Mutating an antibody Fv against a Sphingobacterium DUF3253 protein

The starting design is an antibody Fv that sits across a helical patch and the neighbouring loops of a DUF3253 domain-containing protein from Sphingobacterium. Every structure and binding outcome here comes from computation, and nothing has been measured.

Target sequence: MPLCVSSIMKDDKIIASILSTAQARGDEKTFCPSEIARELFPADWRAHMQEIVEAAIALQKQGKVVITQKGEPVDIDHIKGPIRIKGI

Starting design: VH: QVQLVQSGAEVKKPGSSVKVSCKASGYNIFWNDTHWVRQAPGQGLEWIGYIHLYDEETEYNQKFKDKATITADESTNTAYMELSSLRSEDTAVYYCARLANENNYWGQGTLVTVSS VL: DIQMTQSPSTLSASVGDRVTITCSASSSVKYVHWYQQKPGKAPKLLIYTTSNLLSGVPARFSGSGSGTEFTLTISSLQPDDFATYYCHQYDDTTHTFGQGTKVEVK

Modelled complex:
């Protein structure tokens, strides 16, 4: 039986969905992690919010997206509530 | 290892209030719902509501909107439920729980007895 | 809120019987969980998202259904299965439990 690749495939799936959504929306429109969670994990989307926010943080560190909270830059080491994501 | 540990049993008089605590370990309540469920003696389970700290969302069963207040403290990884204006029909075991599909964990329950 | 009505409320059965418990929703729901509860204990999850058996739960338990009708089946009742069973619906914002089905020895 092949090794379970669910965690690797899940990370790739999340990253691809964030980047695809960012590309489709452009650099002026934001979206929230819950849109990604509802698309990829409809049965328990809230349980996946941490993974999606962590993926968005990693993508910002790579210069591929921008994360804000209430229109302001966010301290990615101290997330305090809902964030928004947009493309570059 | 995931564990939810609740505060101990309470005996209260009608008209008073009570606050039950639920300390989580093995996961972070900031990212995960904490639910409250009650079970009156000999009765079924009734969902009271939940809190999700990241989403800044608290939701209540309409039956309990004026009875229960759910809060949480990320720094202690502890959720709370306060019941106000207690009446004898509020006598029940109150559970906290994480109800996310296979991540399904319950506290041991807290008996709240309301009697004169 | 969506009401969940379990049938039957009480069921008398013998070891080896096939047991079927149904849960009817007042309007369509996406998924149902099933729990087992024994006296003095917190509920224990058996089935999540209608038909997924939780790891460690015996294969004699199964779940099925969609829309407004959901079923928990025990293919061959064992002594450990005498308990009360609850269904649980959980759309985005509201949760509802059925009133319970007590499975007791005949």
């Amino acid at each position: 039986m092949p090794l379970c690749v669910s965690s690797i495939m899940k990370d790739d799936k999340i990253i691809a969905s964030i980047l695809s959504t960012a590309q489709a929306r452009g650099d002026e429109k934001t979206f929230c992690p819950s849109e990604i969670a509802r698309e990829l994990f409809p049965a328990d989307w809230r349980a996946h919010m941490q993974e999606i926010v962590e993926a968005a943080i990693a993508l910002q560190k790579q210069g591929k997206v921008v994360i804000t909270q209430k229109g302001e830059p966010v301290d990615i080491d101290h997330i305090k509530g809902p964030i928004r994501i947009k493309g570059i | 290892q995931v564990q939810l540990v609740q505060s101990g049993a309470e005996v209260k008089k009608p008209g008073s209030s009570v606050k039950v605590s639920c300390k989580a370990s093995g996961y972070n309540i900031f990212w995960n719902d904490t639910h409250w469920v009650r079970q009156a003696p000999g009765q079924g389970l009734e969902w009271i509501g939940y809190i999700h700290l990241y989403d800044e969302e608290t939701e209540y069963n309409q039956k309990f909107k004026d009875k229960a207040t759910i809060t949480a403290d990320e720094s202690t990884n502890t959720a709370y439920m306060e019941l106000s204006s207690l009446r004898s029909e509020d006598t029940a075991v109150y559970y906290c729980a994480r109800l996310a599909n296979e991540n399904n964990y319950w506290g041991q329950g807290t008996l709240v007895t309301v009697s004169s | 809120d969506i009401q969940m009505t379990q049938s039957p409320s009480t069921l008398s059965a013998s070891v080896g019987d096939r047991v079927t418990i149904t849960c009817s929703a007042s309007s369509s729901v996406k998924y149902v969980h099933w729990y087992q509860q024994k006296p003095g204990k917190a509920p224990k999850l058996l089935i999540y998202t209608t038909s997924n058996l939780l790891s460690g739960v015996p294969a004699r338990f199964s779940g099925s259904g969609s829309g407004t009708e959901f079923t928990l089946t025990i293919s061959s009742l064992q002594p450990d299965d005498f308990a009360t069973y609850y269904c649980h619906q959980y759309d985005d914002t509201t949760h509802t439990f059925g009133q319970g089905t007590k499975v007791e020895v005949k």

HC and LC mark the binder's heavy and light chains, each numbered sequentially, not by an antibody scheme. In CDR-H1, HC F30 rests on target I79 and K80, and HC W31 on target M49, Q50 and V53. From CDR-H2, HC Y54 reaches between that helix and loop, while HC Y50, H52, D55 and E57 surround target R46. In CDR-H3, HC N101 and E102 lie beside target D44. LC Y31 touches target A43, and LC D92 makes polar contacts with target R38, W45 and R46. Each variant is built from, and compared with, the best design so far, called the parent.

The first mutation is HC Y54L. The tyrosine lies against target M49, V53, I79, G81 and P82 and hydrogen-bonds to the backbone of I83. Predicted affinity for the target worsens sharply. The variant cannot be placed reliably on the target, so its contacts are unknown. Leucine is hydrophobic too, but probably lacks the ring's reach, and its side chain cannot hydrogen-bond.

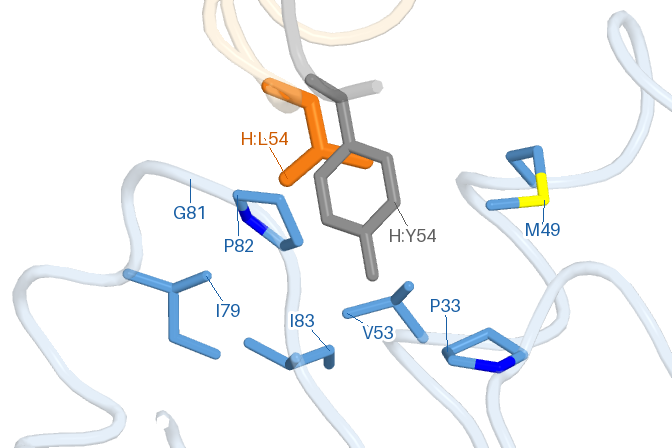
HC Y54L, with the old side chain in gray, the new one in orange, and target residues including M49, V53 and I83 in blue. Dashes in these pictures mark polar contacts in a single prediction; only those that persist from model to model count as bonds in the text.

LC T49D changes a CDR-L2 threonine that only grazes target A43. The prediction: a worse binder. Aspartate grazes A43 just as lightly. Elsewhere, LC D92 loses its salt bridge to target R38, although HC E102 also escapes the like charge of target D44. These opposing changes leave the cause unclear.

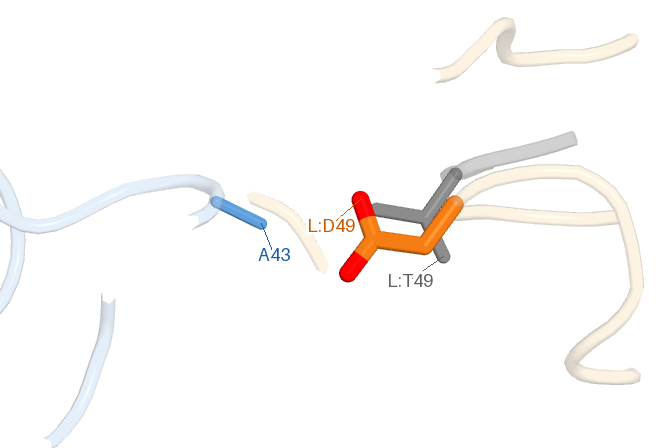
LC T49D beside target A43.

HC Y54D+E56M replaces both the tyrosine between helix and loop and a glutamate resting on target P82. This variant is predicted to underperform the parent by a wide margin, and no dependable bound structure emerges. Putting a short, charged side chain on a hydrophobic surface is the likely problem, though the two mutations are not separated.

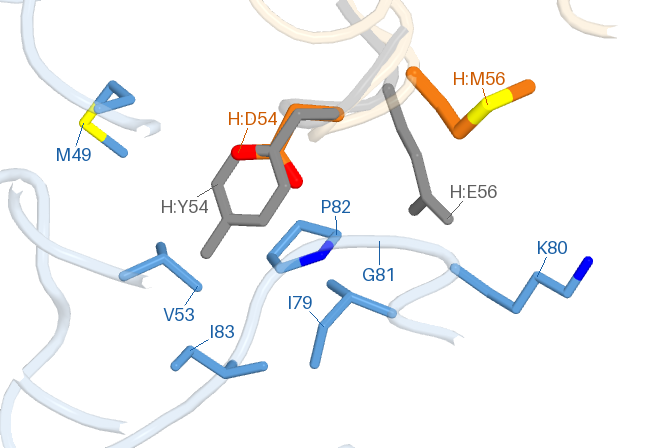
HC Y54D+E56M laid onto the parent's pose, near target M49, V53, I79 and P82.

HC D33G + LC Y31K alters a CDR-H1 aspartate at the fringe of target R46 and the CDR-L1 tyrosine on target A43. In predicted binding, the pair is far inferior to the parent. The model finds no convincing placement. Glycine may loosen its loop, and lysine lacks the flat ring that covers A43, but either or both could be responsible.

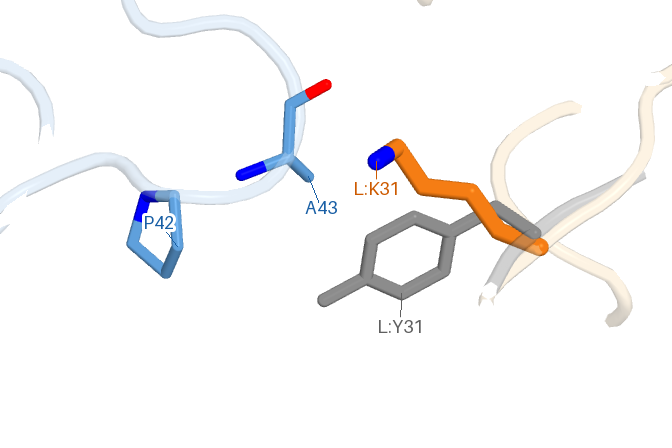
LC Y31K laid onto the parent's pose, beside target P42 and A43.

HC Y54W puts a larger aromatic where tyrosine spans target M49, V53 and I79 and bonds to the I83 backbone. Computed affinity falls steeply, and the binding geometry becomes uncertain. With leucine also faring badly, the site seems to need tyrosine's particular shape and hydroxyl, beyond hydrophobicity or a ring alone.

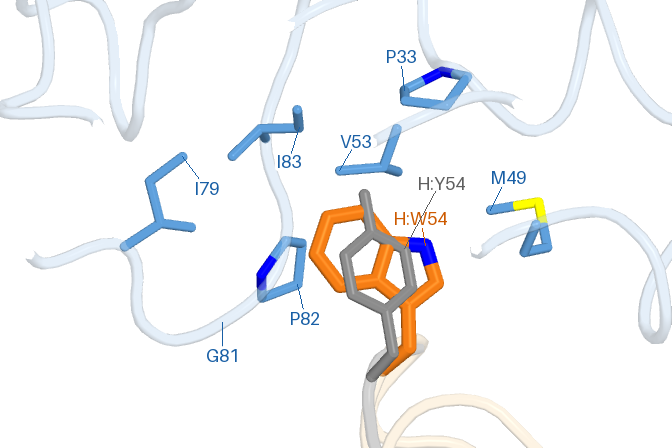
HC Y54W among target P33, M49, V53, I79 and I83.

HC W31N+Y50D exchanges the tryptophan on target M49, Q50 and V53, and the tyrosine hydrogen-bonded to target R46, for small polar residues. The expected result: a much worse binder. No trustworthy complex is available to inspect. Lost aromatic surface is a plausible cause, with each mutation's share unknown.

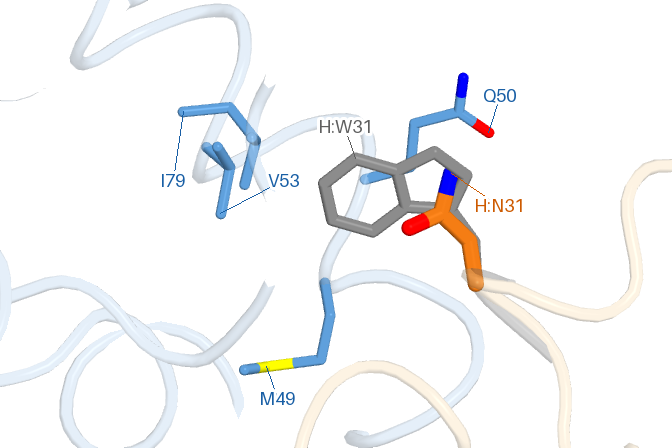
HC W31N laid onto the parent's pose, facing target M49, Q50, V53 and I79.

HC N32Y+A100S changes a CDR-H1 asparagine with no consistent target contact and a CDR-H3 alanine that brushes target A47. The variant outperforms the parent in predicted binding and becomes the new parent, carrying both mutations forward. HC Y32 lies on target A47 and hydrogen-bonds to Q50, while HC S100 only skims target D44 and A47. The hydrogen bond from HC N101 to target D44 becomes a backbone one. The tyrosine's added contacts could explain the gain, but neither mutation is tested alone.

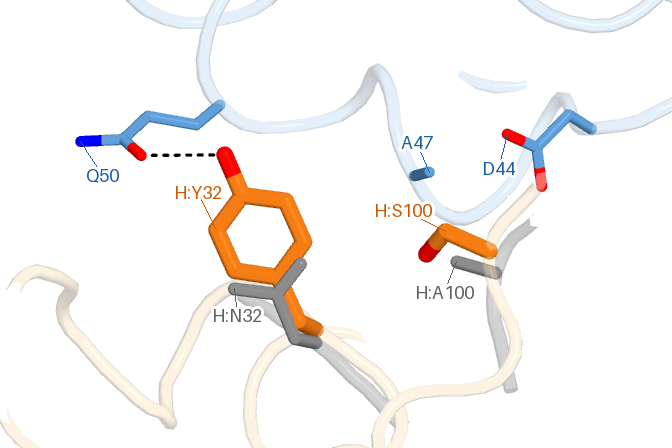
HC N32Y+A100S with target D44, A47 and Q50.

LC Y31I replaces the ring on target A43 with a branched aliphatic side chain. In terms of modelled binding, this makes the design inferior to the parent. Isoleucine scarcely reaches A43, and HC W31 loses a contact with target I79 that it has in the parent. The ring probably helps seat this edge of the interface.

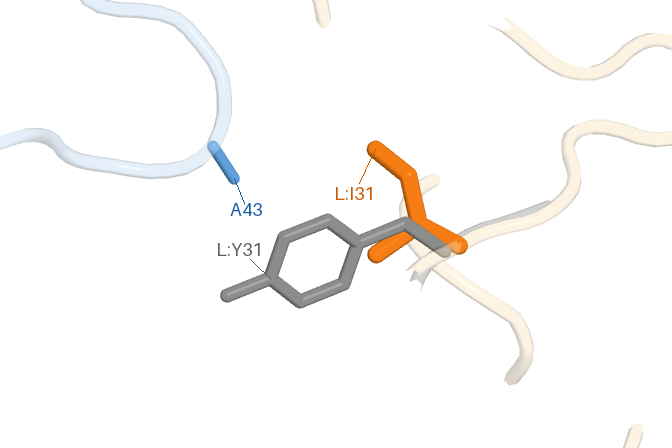
LC Y31I beside target A43.

HC N28S+D33E changes two CDR-H1 residues, an asparagine with no lasting target contact and the aspartate just within reach of target R46. Predicted affinity worsens. HC S28 stays uninvolved, while HC E33 presses against R46 and forms a salt bridge, and HC H52 loses its packing there. The longer acid may crowd an arginine that already has partners, so a new salt bridge need not mean a net gain.

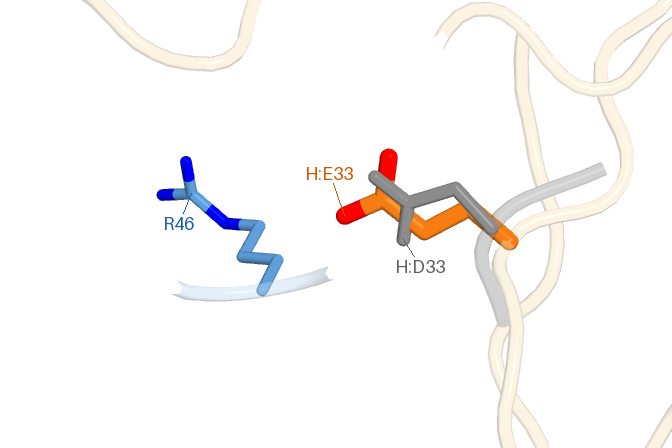
HC D33E beside target R46.

HC E57D shortens the CDR-H2 acid that forms a salt bridge with target R46. The prediction: essentially no change in binding, so the parent stays. Aspartate keeps the bridge, and HC Y50 gains packing against R46. Either length of acid appears to serve.

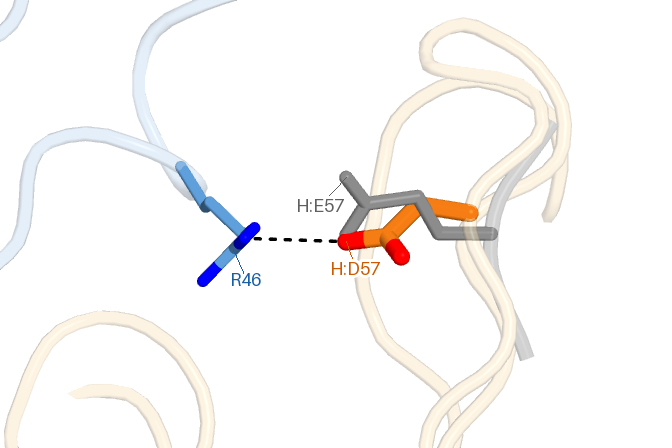
HC E57D beside target R46.

HC N101V replaces an asparagine that rests on target D44 and shares a backbone hydrogen bond with it. The variant roughly matches the parent in computed binding and is not kept. Valine preserves both interactions, which suggests that they do not depend on the side-chain amide.

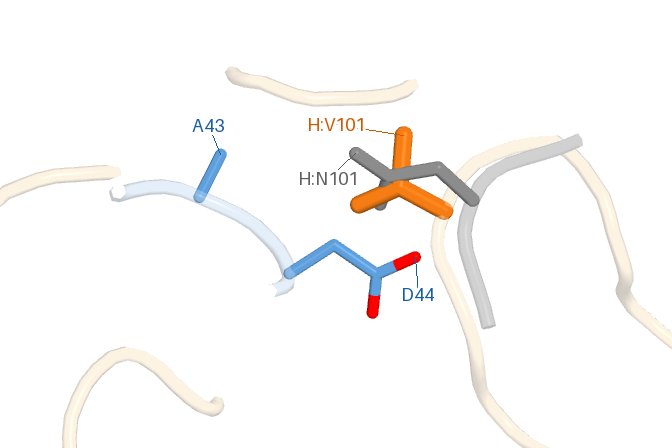
HC N101V with target A43 and D44.

HC D55Y + LC Y31I changes a CDR-H2 aspartate along with the ring on target A43. That aspartate bridges to target R46 in the starting design, but in this parent only skirts W45, R46, M49 and P82. For predicted binding, the pair is on par with the parent, which is retained. HC Y55 settles on target R46 and M49, while LC I31 makes no steady contact. Neighbours shift too: HC D33 gains a salt bridge to target R46, for example, and HC Y32 loses its hydrogen bond to target Q50. Since LC Y31I alone is unfavorable, HC D55Y may be offsetting it.

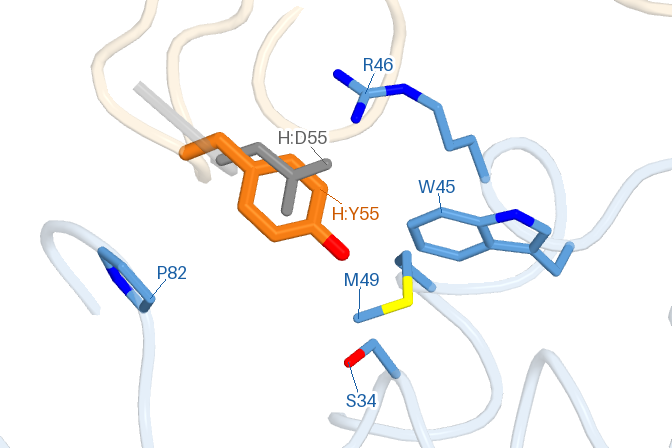
HC D55Y among target S34, W45, R46, M49 and P82.

HC N101D turns the asparagine lying against target D44 into an acid. Modelled affinity is about maintained, and the parent is unchanged. The packing and backbone hydrogen bond survive even with like charges now close together. As with valine, the backbone seems to matter more than the side chain.

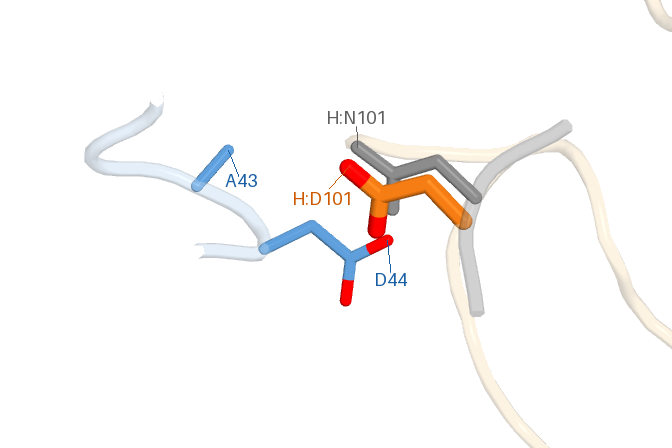
HC N101D with target A43 and D44.

HC W31R + LC Y31T replaces the tryptophan covering target M49, Q50, V53 and I79 and the tyrosine on target A43. The computed result: a far worse binder, with no well-defined pose. Arginine probably suits this largely hydrophobic patch poorly, although losing the LC ring may also contribute.

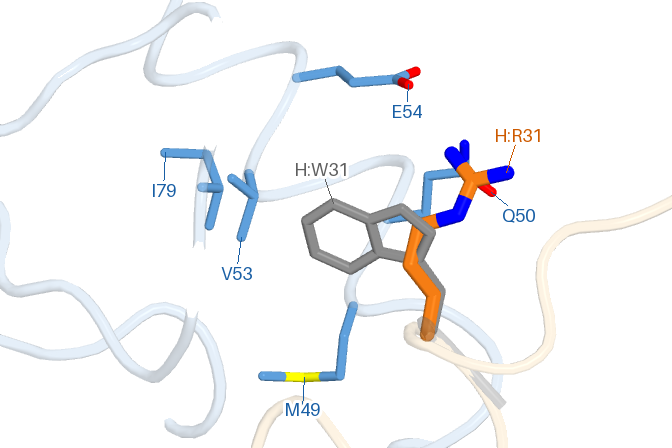
HC W31R laid onto the parent's pose, near target M49, Q50, V53, E54 and I79.

HC D55L puts leucine in place of the aspartate loosely touching target W45, R46, M49 and P82. This variant is predicted to outperform the parent by a large margin, and it becomes the new parent. Leucine nestles against W45, R46 and M49. HC H52 also gains packing on target M49, HC N101 a hydrogen bond to target D44, and LC D92 a backbone hydrogen bond to target R46. Despite the arginine's charge, this spot appears to prefer a nonpolar partner, since tryptophan, methionine and the arginine's aliphatic stem all offer hydrophobic surface.

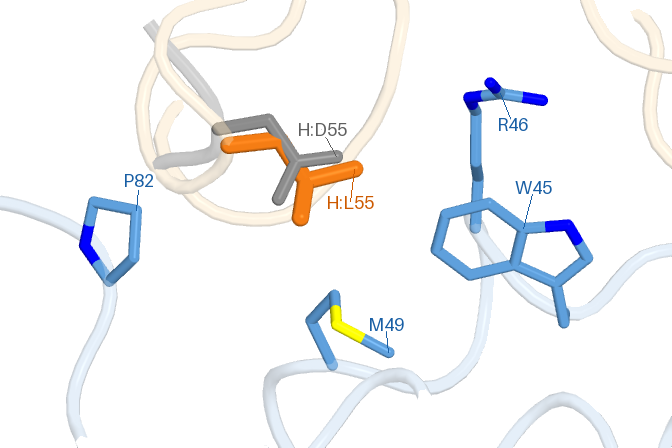
HC D55L among target W45, R46, M49 and P82.

HC L55Y swaps that leucine on target W45, R46 and M49 for a ring. In terms of predicted binding, the variant is far inferior to the parent. Tyrosine keeps R46 and M49 but no longer packs against W45. HC H52 loses its packing and hydrogen bond with target R46, and HC W31 loses target I79, though HC D33 gains a salt bridge to R46. Tyrosine may improve on aspartate here, yet it seems too bulky to fit as leucine does.

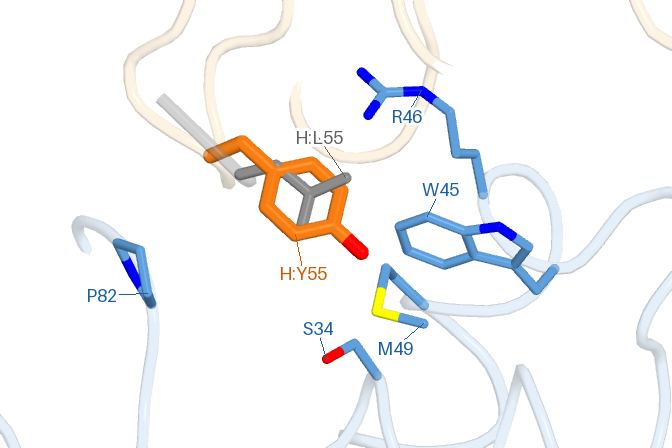
HC L55Y among target S34, W45, R46, M49 and P82.

The best design overall carries HC N32Y+D55L+A100S. It is predicted to bind far better than the starting design, and its interface is modelled with confidence.

Final design: VH: QVQLVQSGAEVKKPGSSVKVSCKASGYNIFWYDTHWVRQAPGQGLEWIGYIHLYLEETEYNQKFKDKATITADESTNTAYMELSSLRSEDTAVYYCARLSNENNYWGQGTLVTVSS VL: DIQMTQSPSTLSASVGDRVTITCSASSSVKYVHWYQQKPGKAPKLLIYTTSNLLSGVPARFSGSGSGTEFTLTISSLQPDDFATYYCHQYDDTTHTFGQGTKVEVK

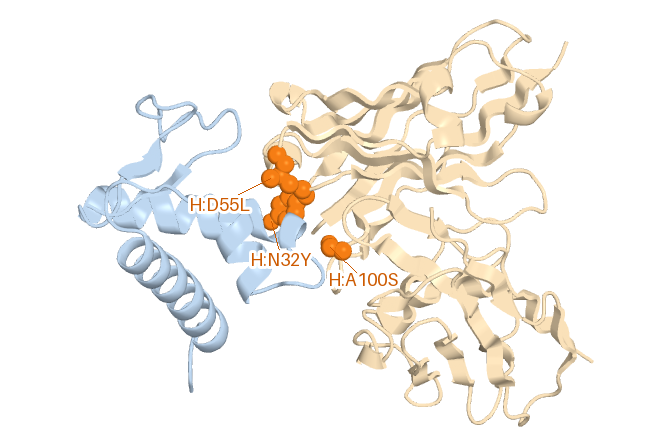
The whole final complex, with the target in pale blue, the binder in pale orange and the side chains of HC N32Y+D55L+A100S as orange spheres.

The predictions favor a binder that covers the target's hydrophobic surface around M49, V53 and I79 with well-fitted side chains. The clearest preferences are tyrosine at HC 54, which also bonds to the target I83 backbone, and leucine at HC 55, against target W45, R46 and M49. Tyrosine at LC 31 is favored beside target A43. Tryptophan at HC 31 and tyrosine at HC 32 also look useful along the helix, though that evidence comes only from paired mutations.

Around target R46, the favored design keeps HC Y50 and H52 for packing and hydrogen bonds, with an acid of either length at HC 57. HC 101 tolerates asparagine, valine or aspartate. The predictions argue against replacing the interface aromatics, placing an acid at LC 49, putting an acid or a bulky ring at HC 55, and adding salt bridges to target R46 at the expense of the packing around it.